Student: Here are the two sequences.

The target, a metallopeptidase family protein from Bacillota: MDFPSIERINEILDELAEELPPIFFEKLNLGIVLLDEMKRHPASQGDDLWILGEYTRGPIGNGIRLYYLSLKTVFNRLDEQSLVEKLRGVLRHEFRHHLEFLSGERGLEIEDEAFLKAYQNRKRPK

The starting antibody Fv: VH: QVQLKESGPGLVAPSQSLSITCTVSGFSQRSGAVNWVRQPPGKGLEWLGMINVLDDTYYNSALKSRLSISKDNSKSQVFLKMNSLHTDDTARYYCARIGAVLRYYWGQGTTLTVSS VL: DIQMTQSPASLSASVGETVTITCRASGNIDDYLAWYQQKQGKSPQLLVYYAKNLADGVPSRFSGSGSGTQYSLKINSLQPEDFGSYYCQHYSLSSWTFGGGTKLEIK

Backbone model:
Amino acid sequence: MDFPSIERINEILDELAEELPPIFFEKLNLGIVLLDEMKRHPASQGDDLWILGEYTRGPIGNGIRLYYLSLKTVFNRLDEQSLVEKLRGVLRHEFRHHLEFLSGERGLEIEDEAFLKAYQNRKRPK
Amino acid sequence: QVQLKESGPGLVAPSQSLSITCTVSGFSQRSGAVNWVRQPPGKGLEWLGMINVLDDTYYNSALKSRLSISKDNSKSQVFLKMNSLHTDDTARYYCARIGAVLRYYWGQGTTLTVSS
Amino acid sequence: DIQMTQSPASLSASVGETVTITCRASGNIDDYLAWYQQKQGKSPQLLVYYAKNLADGVPSRFSGSGSGTQYSLKINSLQPEDFGSYYCQHYSLSSWTFGGGTKLEIK
Repeated sequence: MDFPSIERINEILDELAEELPPIFFEKLNLGIVLLDEMKRHPASQGDDLWILGEYTRGPIGNGIRLYYLSLKTVFNRLDEQSLVEKLRGVLRHEFRHHLEFLSGERGLEIEDEAFLKAYQNRKRPK
Repeated sequence: QVQLKESGPGLVAPSQSLSITCTVSGFSQRSGAVNWVRQPPGKGLEWLGMINVLDDTYYNSALKSRLSISKDNSKSQVFLKMNSLHTDDTARYYCARIGAVLRYYWGQGTTLTVSS
Repeated sequence: DIQMTQSPASLSASVGETVTITCRASGNIDDYLAWYQQKQGKSPQLLVYYAKNLADGVPSRFSGSGSGTQYSLKINSLQPEDFGSYYCQHYSLSSWTFGGGTKLEIK
């Protein structure tokens, strides 16, 4: 079973991104890019540990990078349905980092304005 | 398949307003952004602005005071409005989509002539 | 606002030659750069995304390179269908900026 082309993986990722609520894309101005590259994990002791995706933050914005050749190396034996589920997991893992970023910004706003009141309400005896 | 098609008035008098519609077909309505770009005859591409999935709008700073971008998701349409037209606004106007997964789609463009 | 300076503005070359078009960004754009080809009377067509990645169906004689603020498009062994205009573009989901363009003409 041949691993899908980069164009087919791009199509799958586009569909997976459409599953997410629009608010998840707040401040993700660099979007999601699928690179025709592979990225070895720094702790790799050979060809045994690969970075599939990463979340980036920087002066020009926030984005998600996915590595096509890393995905191909790790997932080369899956049927397409199983591959879609793995890709969903990879993409959502990177979005978890983005949501943590968004939560950090909102947490500061909440602390400055209303966080203590909401926090005190959650601490009421149950 | 994602497709974009621009429609507009073709010919408008100076000082009037422009309204161009981009009709988006296909499946990518919940992520990414729709952009407006123009190209005067024989000249380069000029970005005008965009509207994203959250209805945030961004504009070319040189043109910002004259531009408005809006959308109607129920009709899969994005609108460009430009006020106070000059003959220098004569150009081919394109809408273009970039998805959240950075894939690009361009319309064929529609020509606007501003002439008295 | 990022500005893109593209050079040369025009370029004459013969079939079989190799040409290079350059773009300089006014600040670091971290490879968020695309290259487009535009034939007379047609919409722009994507050639390269994220500085170095060929779009689907683009011949391997095209290649993108560069990083930071300096980027190039190289066309090896120029073919008759390669003549037209070329644009670089910095892109994001909040702004686009085009270079001034390069007209590539047959010598």

Where is the site?

Tutor: It spans target helix residues such as N10, D14, E18 and F25, strand residues I32 to L35 and R65, and loop residues including N29 and I60. HC and LC mark the antibody's heavy and light chains, each numbered sequentially; unmarked residues are the target's. Every structure and change in binding here is computed, not measured.

Student: What does HC S31G + LC Y50D + LC S92R + LC L93Y do?

Tutor: It is predicted to be strongly deleterious, with no reliable bound structure. Originally, HC S31 hydrogen-bonds to E18, LC Y50 lies against V33, L35 and R65, and LC L93 pairs backbones with N29. Losing the serine hydroxyl or tyrosine ring could matter, but neither is isolated.

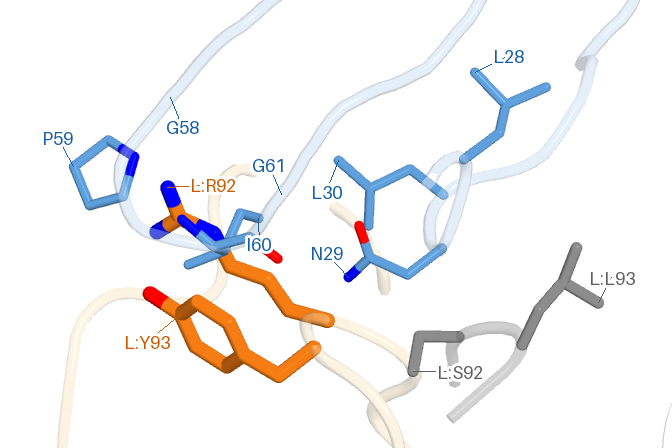
LC L93Y + LC S92R overlaid on the earlier pose near N29, L30 and I60, with old side chains gray, new ones orange and target residues blue. The close-ups each come from a single predicted structure, whose polar contacts are dashed; some don't hold up in repeat predictions, and the text doesn't count them.

Student: And HC L54W + LC Y49L + LC Y50K?

Tutor: Predicted binding is far weaker, and the pose is uncertain. Tryptophan may crowd the spot HC L54 occupies against P22, I23 and E26. The light chain gives up tyrosines that cover V33, and lysine would bring positive charge near R65.

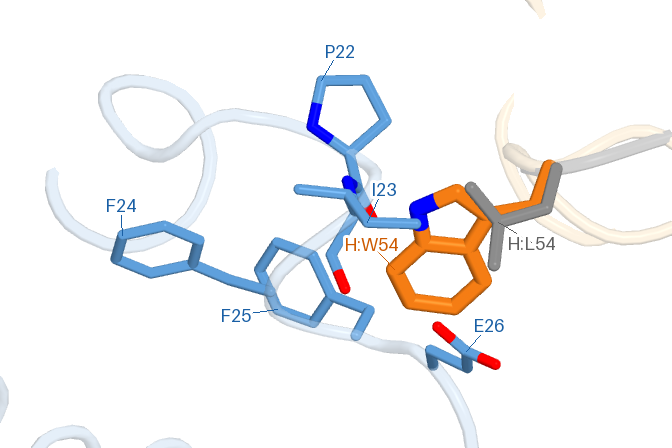
HC L54W overlaid on the earlier pose beside P22, I23 and E26.

Student: What about HC R30K + LC N53H?

Tutor: The pair is predicted to be neutral and is not kept. HC K30 retains the hydrogen bond from its backbone to E18 but loses arginine's bond to the E18 backbone. LC H53 preserves the bond to the D36 backbone and adds contact with L35.

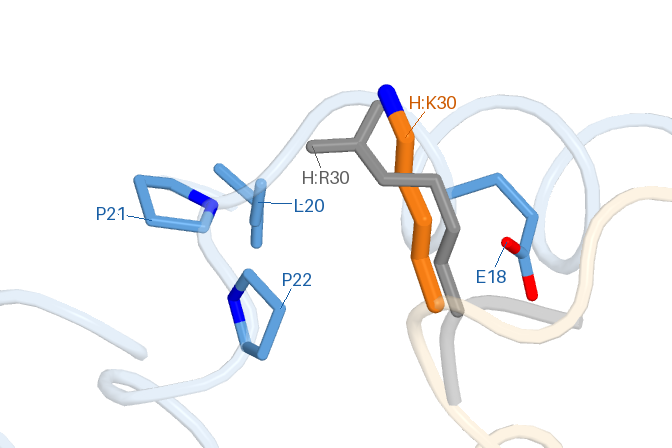
HC R30K beside E18 and P22.

Student: Next, HC Q29D + HC R103H + LC Y32L?

Tutor: This is predicted to bind far more weakly, without a dependable pose. HC R103, in CDR-H3, forms salt bridges with E7 and D14, which a shorter, mostly uncharged histidine is unlikely to replace. HC D29 would also put an acid near E18, and LC Y32's ring leaves L30 and I60.

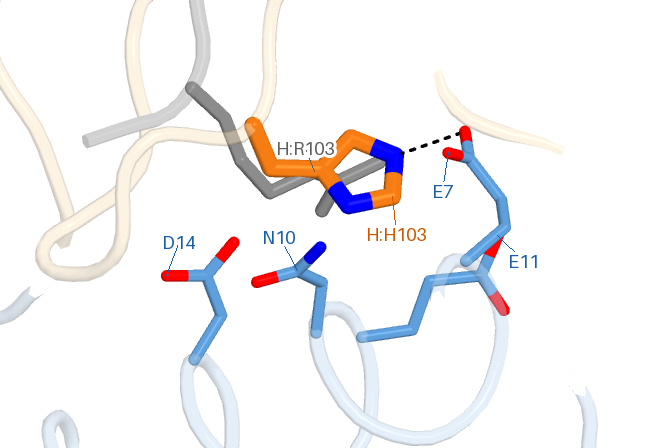
HC R103H near E7, N10, E11 and D14.

Student: How does HC L102Y + LC L93P + LC S94D fare?

Tutor: The prediction is strongly deleterious, and the complex is unresolved. Both leucines pair backbones with the target, HC L102 with I32 and LC L93 with N29. Proline lacks an amide hydrogen and restricts the backbone, while tyrosine may be too bulky beside V33.

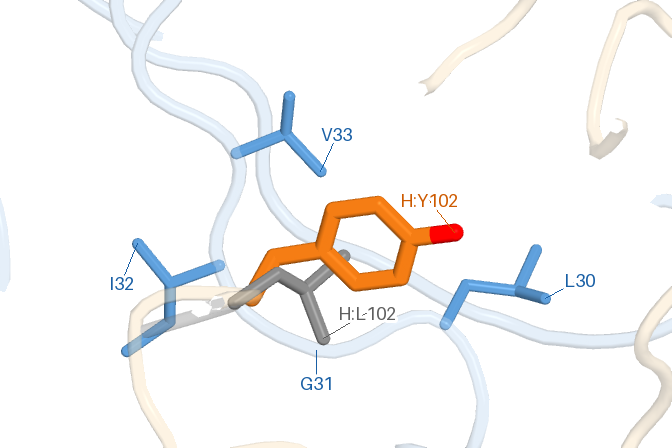
HC L102Y beside G31, I32 and V33.

Student: And HC S31H + LC Y32D?

Tutor: Far weaker binding is predicted, with no trustworthy placement. Histidine may not fit where the small HC S31 sits against E18 and F25. Aspartate would put a charge where LC Y32 meets the nonpolar L30 and I60.

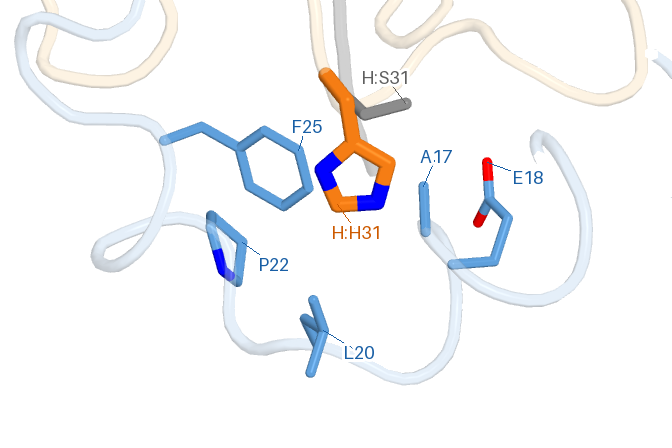
HC S31H near E18 and F25.

Student: What happens with HC R97N + HC R103Y + LC Y32F?

Tutor: It is predicted to be heavily deleterious, leaving the new contacts unknown. The arginines' salt bridges go, HC R97's to E18 and HC R103's to E7 and D14. Removing that much positive charge opposite an acidic helix seems a likelier cause than losing LC Y32's hydroxyl.

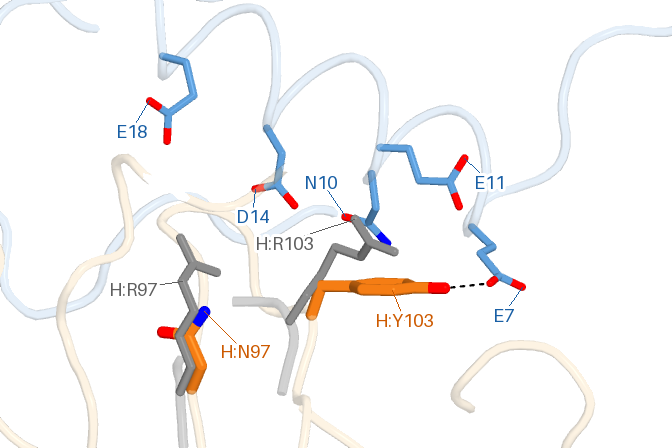
HC R103Y + HC R97N facing E7, D14 and E18.

Student: Then HC V101I + LC N53R + LC L93Y + LC S94Y?

Tutor: Predicted binding drops sharply, and no convincing complex emerges. Every side chain grows. HC V101 nestles among L13, D14 and I32, perhaps with little room to spare, and the tyrosines could crowd the N29 loop. LC N53's bond to the D36 backbone is also at risk.

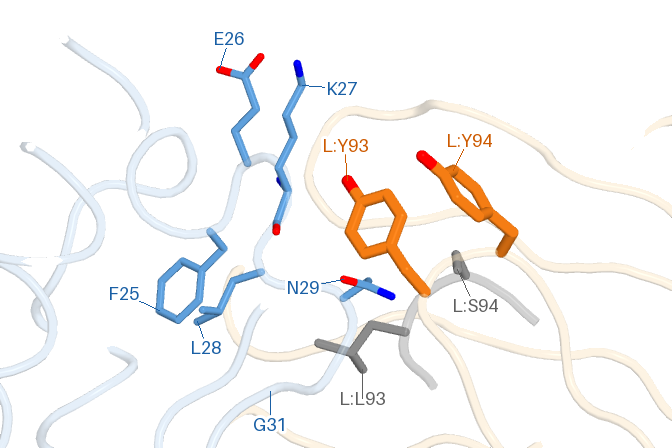
LC L93Y + LC S94Y overlaid on the earlier pose near K27, L28 and N29.

Student: What about HC R97Y + HC A100I?

Tutor: This pair is predicted to bind more tightly and becomes the best design so far. Like alanine, HC I100 touches F25 and pairs backbones with I32, but it also reaches L28 and rests against I32. Filling that hydrophobic patch plausibly outweighs losing HC R97's salt bridge to E18 and LC Y32's contact with I60. HC Y97 makes no lasting contact.

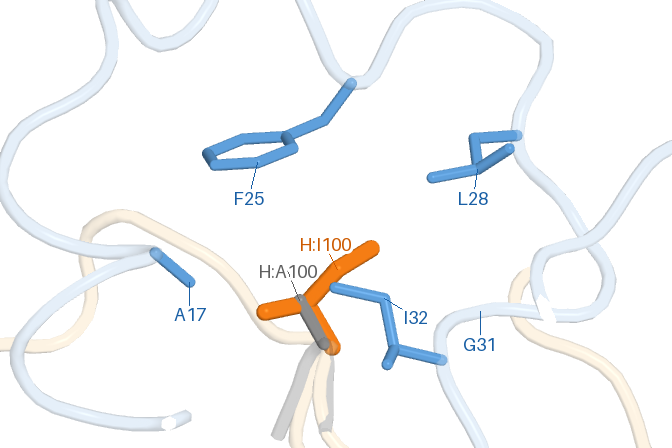
HC A100I among F25, L28 and I32.

Student: From there, HC R30L + HC S31G + HC L54V + LC D30G?

Tutor: That is predicted to be deleterious, so it is dropped. HC R30's salt bridge and HC S31's hydrogen bond to E18 vanish, as does LC D30's salt bridge to R65. The shorter HC V54 only grazes P22 and I23. Any of these losses could contribute.

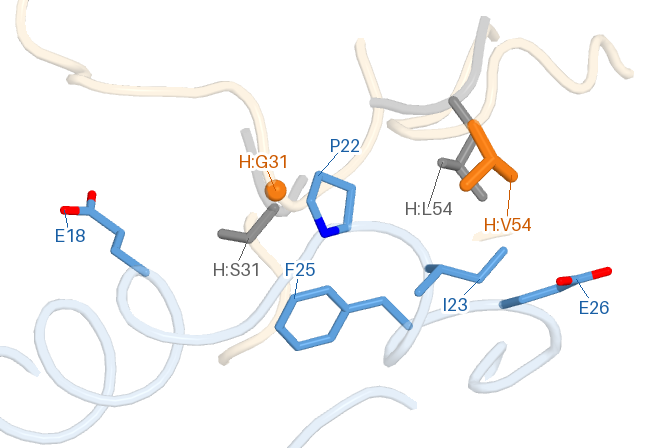
HC L54V + HC S31G near E18, P22 and F25.

Student: And HC R30K + HC V53H + HC G99K?

Tutor: Tighter binding is predicted, making this the best design so far. HC K99 forms a salt bridge with D14 where glycine offered nothing, and HC H53 adds a hydrogen bond to the P22 backbone. These gains apparently outweigh the polar bonds to E18 lost at HC positions 30 and 31.

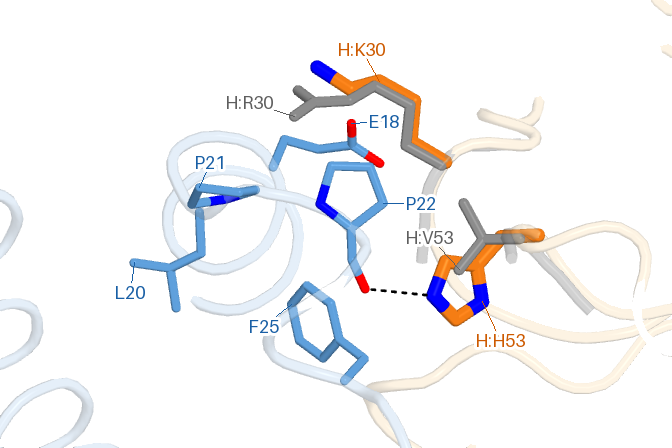
HC R30K + HC V53H near E18, P22 and F25.

Student: What does HC Y97R + HC Y104F + LC S92N + LC S94D do?

Tutor: It is predicted to be beneficial, and all four are carried forward. The contacts do not explain why. Neither heavy-chain position touches the target consistently, even with arginine restored, and the light-chain pair only skims the N29 loop, as before. Elsewhere, LC D30 gains contact with I60, while HC H53 loses its bond to P22.

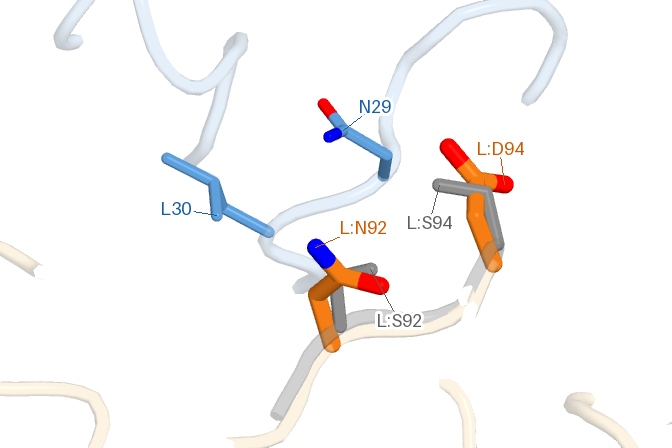
LC S92N + LC S94D beside N29 and L30.

Student: How about HC I100V + HC R103I + LC L93S + LC D94E?

Tutor: The variant is predicted to bind much more weakly. HC V100 still touches F25 and pairs with I32, but HC I103 cannot keep the salt bridge to D14, and LC S93 loses the backbone bond to N29. Those polar losses are the likelier causes.

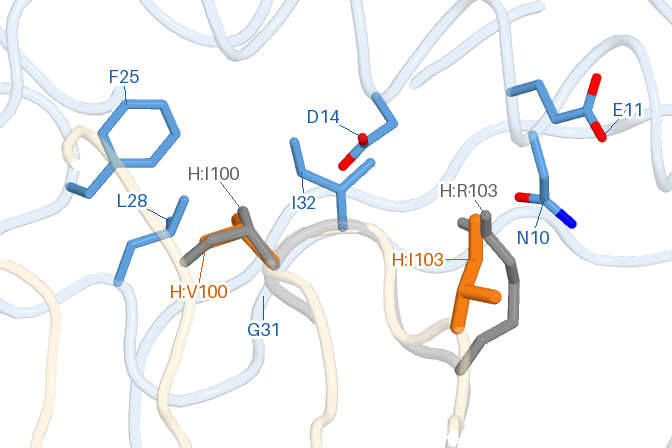
HC I100V + HC R103I near D14, F25 and I32.

Student: And HC I100Q + LC N28M + LC D94S?

Tutor: The predicted effect is deleterious. HC Q100 keeps the F25 and I32 contacts and even hydrogen-bonds to the L28 backbone, but burying an amide in a hydrophobic patch may be costly. The light-chain positions stay peripheral, though LC D30's salt bridge to R65 disappears, so the cause is unsettled.

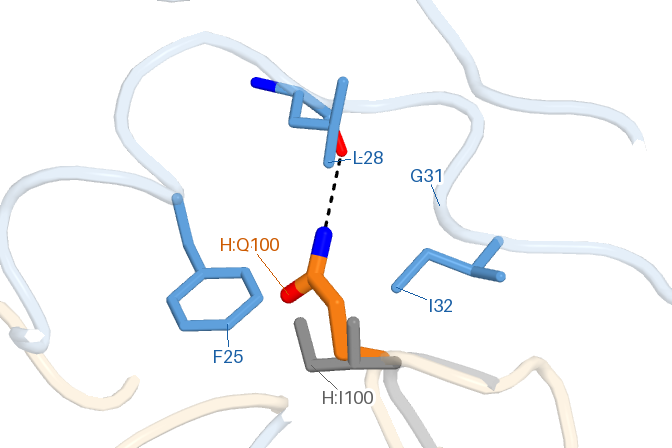
HC I100Q among F25, L28 and I32.

Student: What about LC D30N + LC L93E?

Tutor: Much weaker binding is predicted. LC N30 still touches I60 but lacks the charge to pair with R65. LC E93 loses leucine's close fit and backbone bond with N29, and LC N53's bond to D36 goes too. The two substitutions' effects cannot be separated.

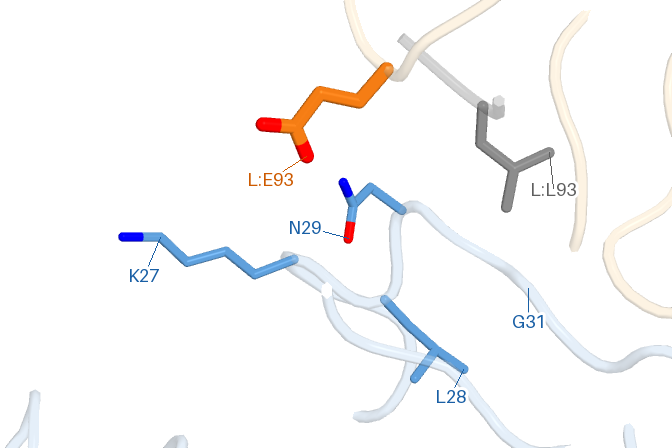
LC L93E near K27 and N29.

Student: Which design is best overall?

Tutor: The one from round twelve, predicted to bind far more tightly than the start, with a confidently modelled interface. It carries HC R30K + HC V53H + HC G99K + HC A100I + HC Y104F + LC S92N + LC S94D.

Its sequence is: VH: QVQLKESGPGLVAPSQSLSITCTVSGFSQKSGAVNWVRQPPGKGLEWLGMINHLDDTYYNSALKSRLSISKDNSKSQVFLKMNSLHTDDTARYYCARIKIVLRFYWGQGTTLTVSS VL: DIQMTQSPASLSASVGETVTITCRASGNIDDYLAWYQQKQGKSPQLLVYYAKNLADGVPSRFSGSGSGTQYSLKINSLQPEDFGSYYCQHYNLDSWTFGGGTKLEIK

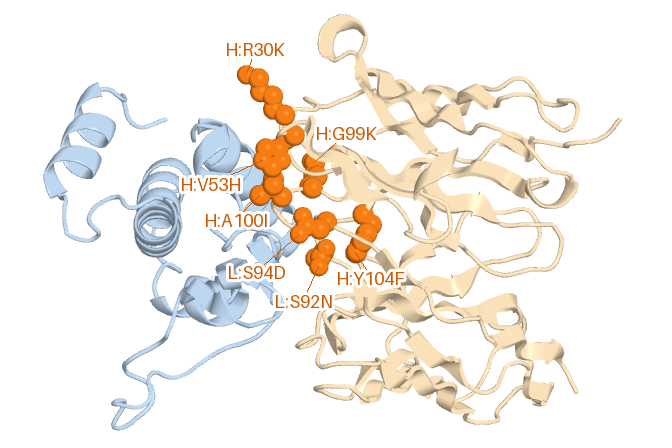
The final complex, with the target pale blue, the binder pale orange and side chains that differ from the start as orange spheres.

Student: So what does this target want from a binder?

Tutor: The predictions favor a CDR-H3 that pairs backbones with I32, using aliphatic side chains at HC 100 to 102 against F25, L13 and G31, flanked by positive charges at HC 99 and 103 for D14. HC H53 and HC L54 cover F25 and P22. On the light chain, they favor an acid at LC 30 for R65, tyrosines at LC 32 and 50 over L30 and the V33 strand, and leucine at LC 93 against N29. LC K52 pairs with E37, and LC N53 bonds to the D36 backbone.

Salt bridges to E18 appear dispensable. The predictions disfavor removing the charges facing D14 or R65, making the hydrophobic contacts polar, or replacing LC L93, although every such substitution comes bundled with others, so each lesson is an inference.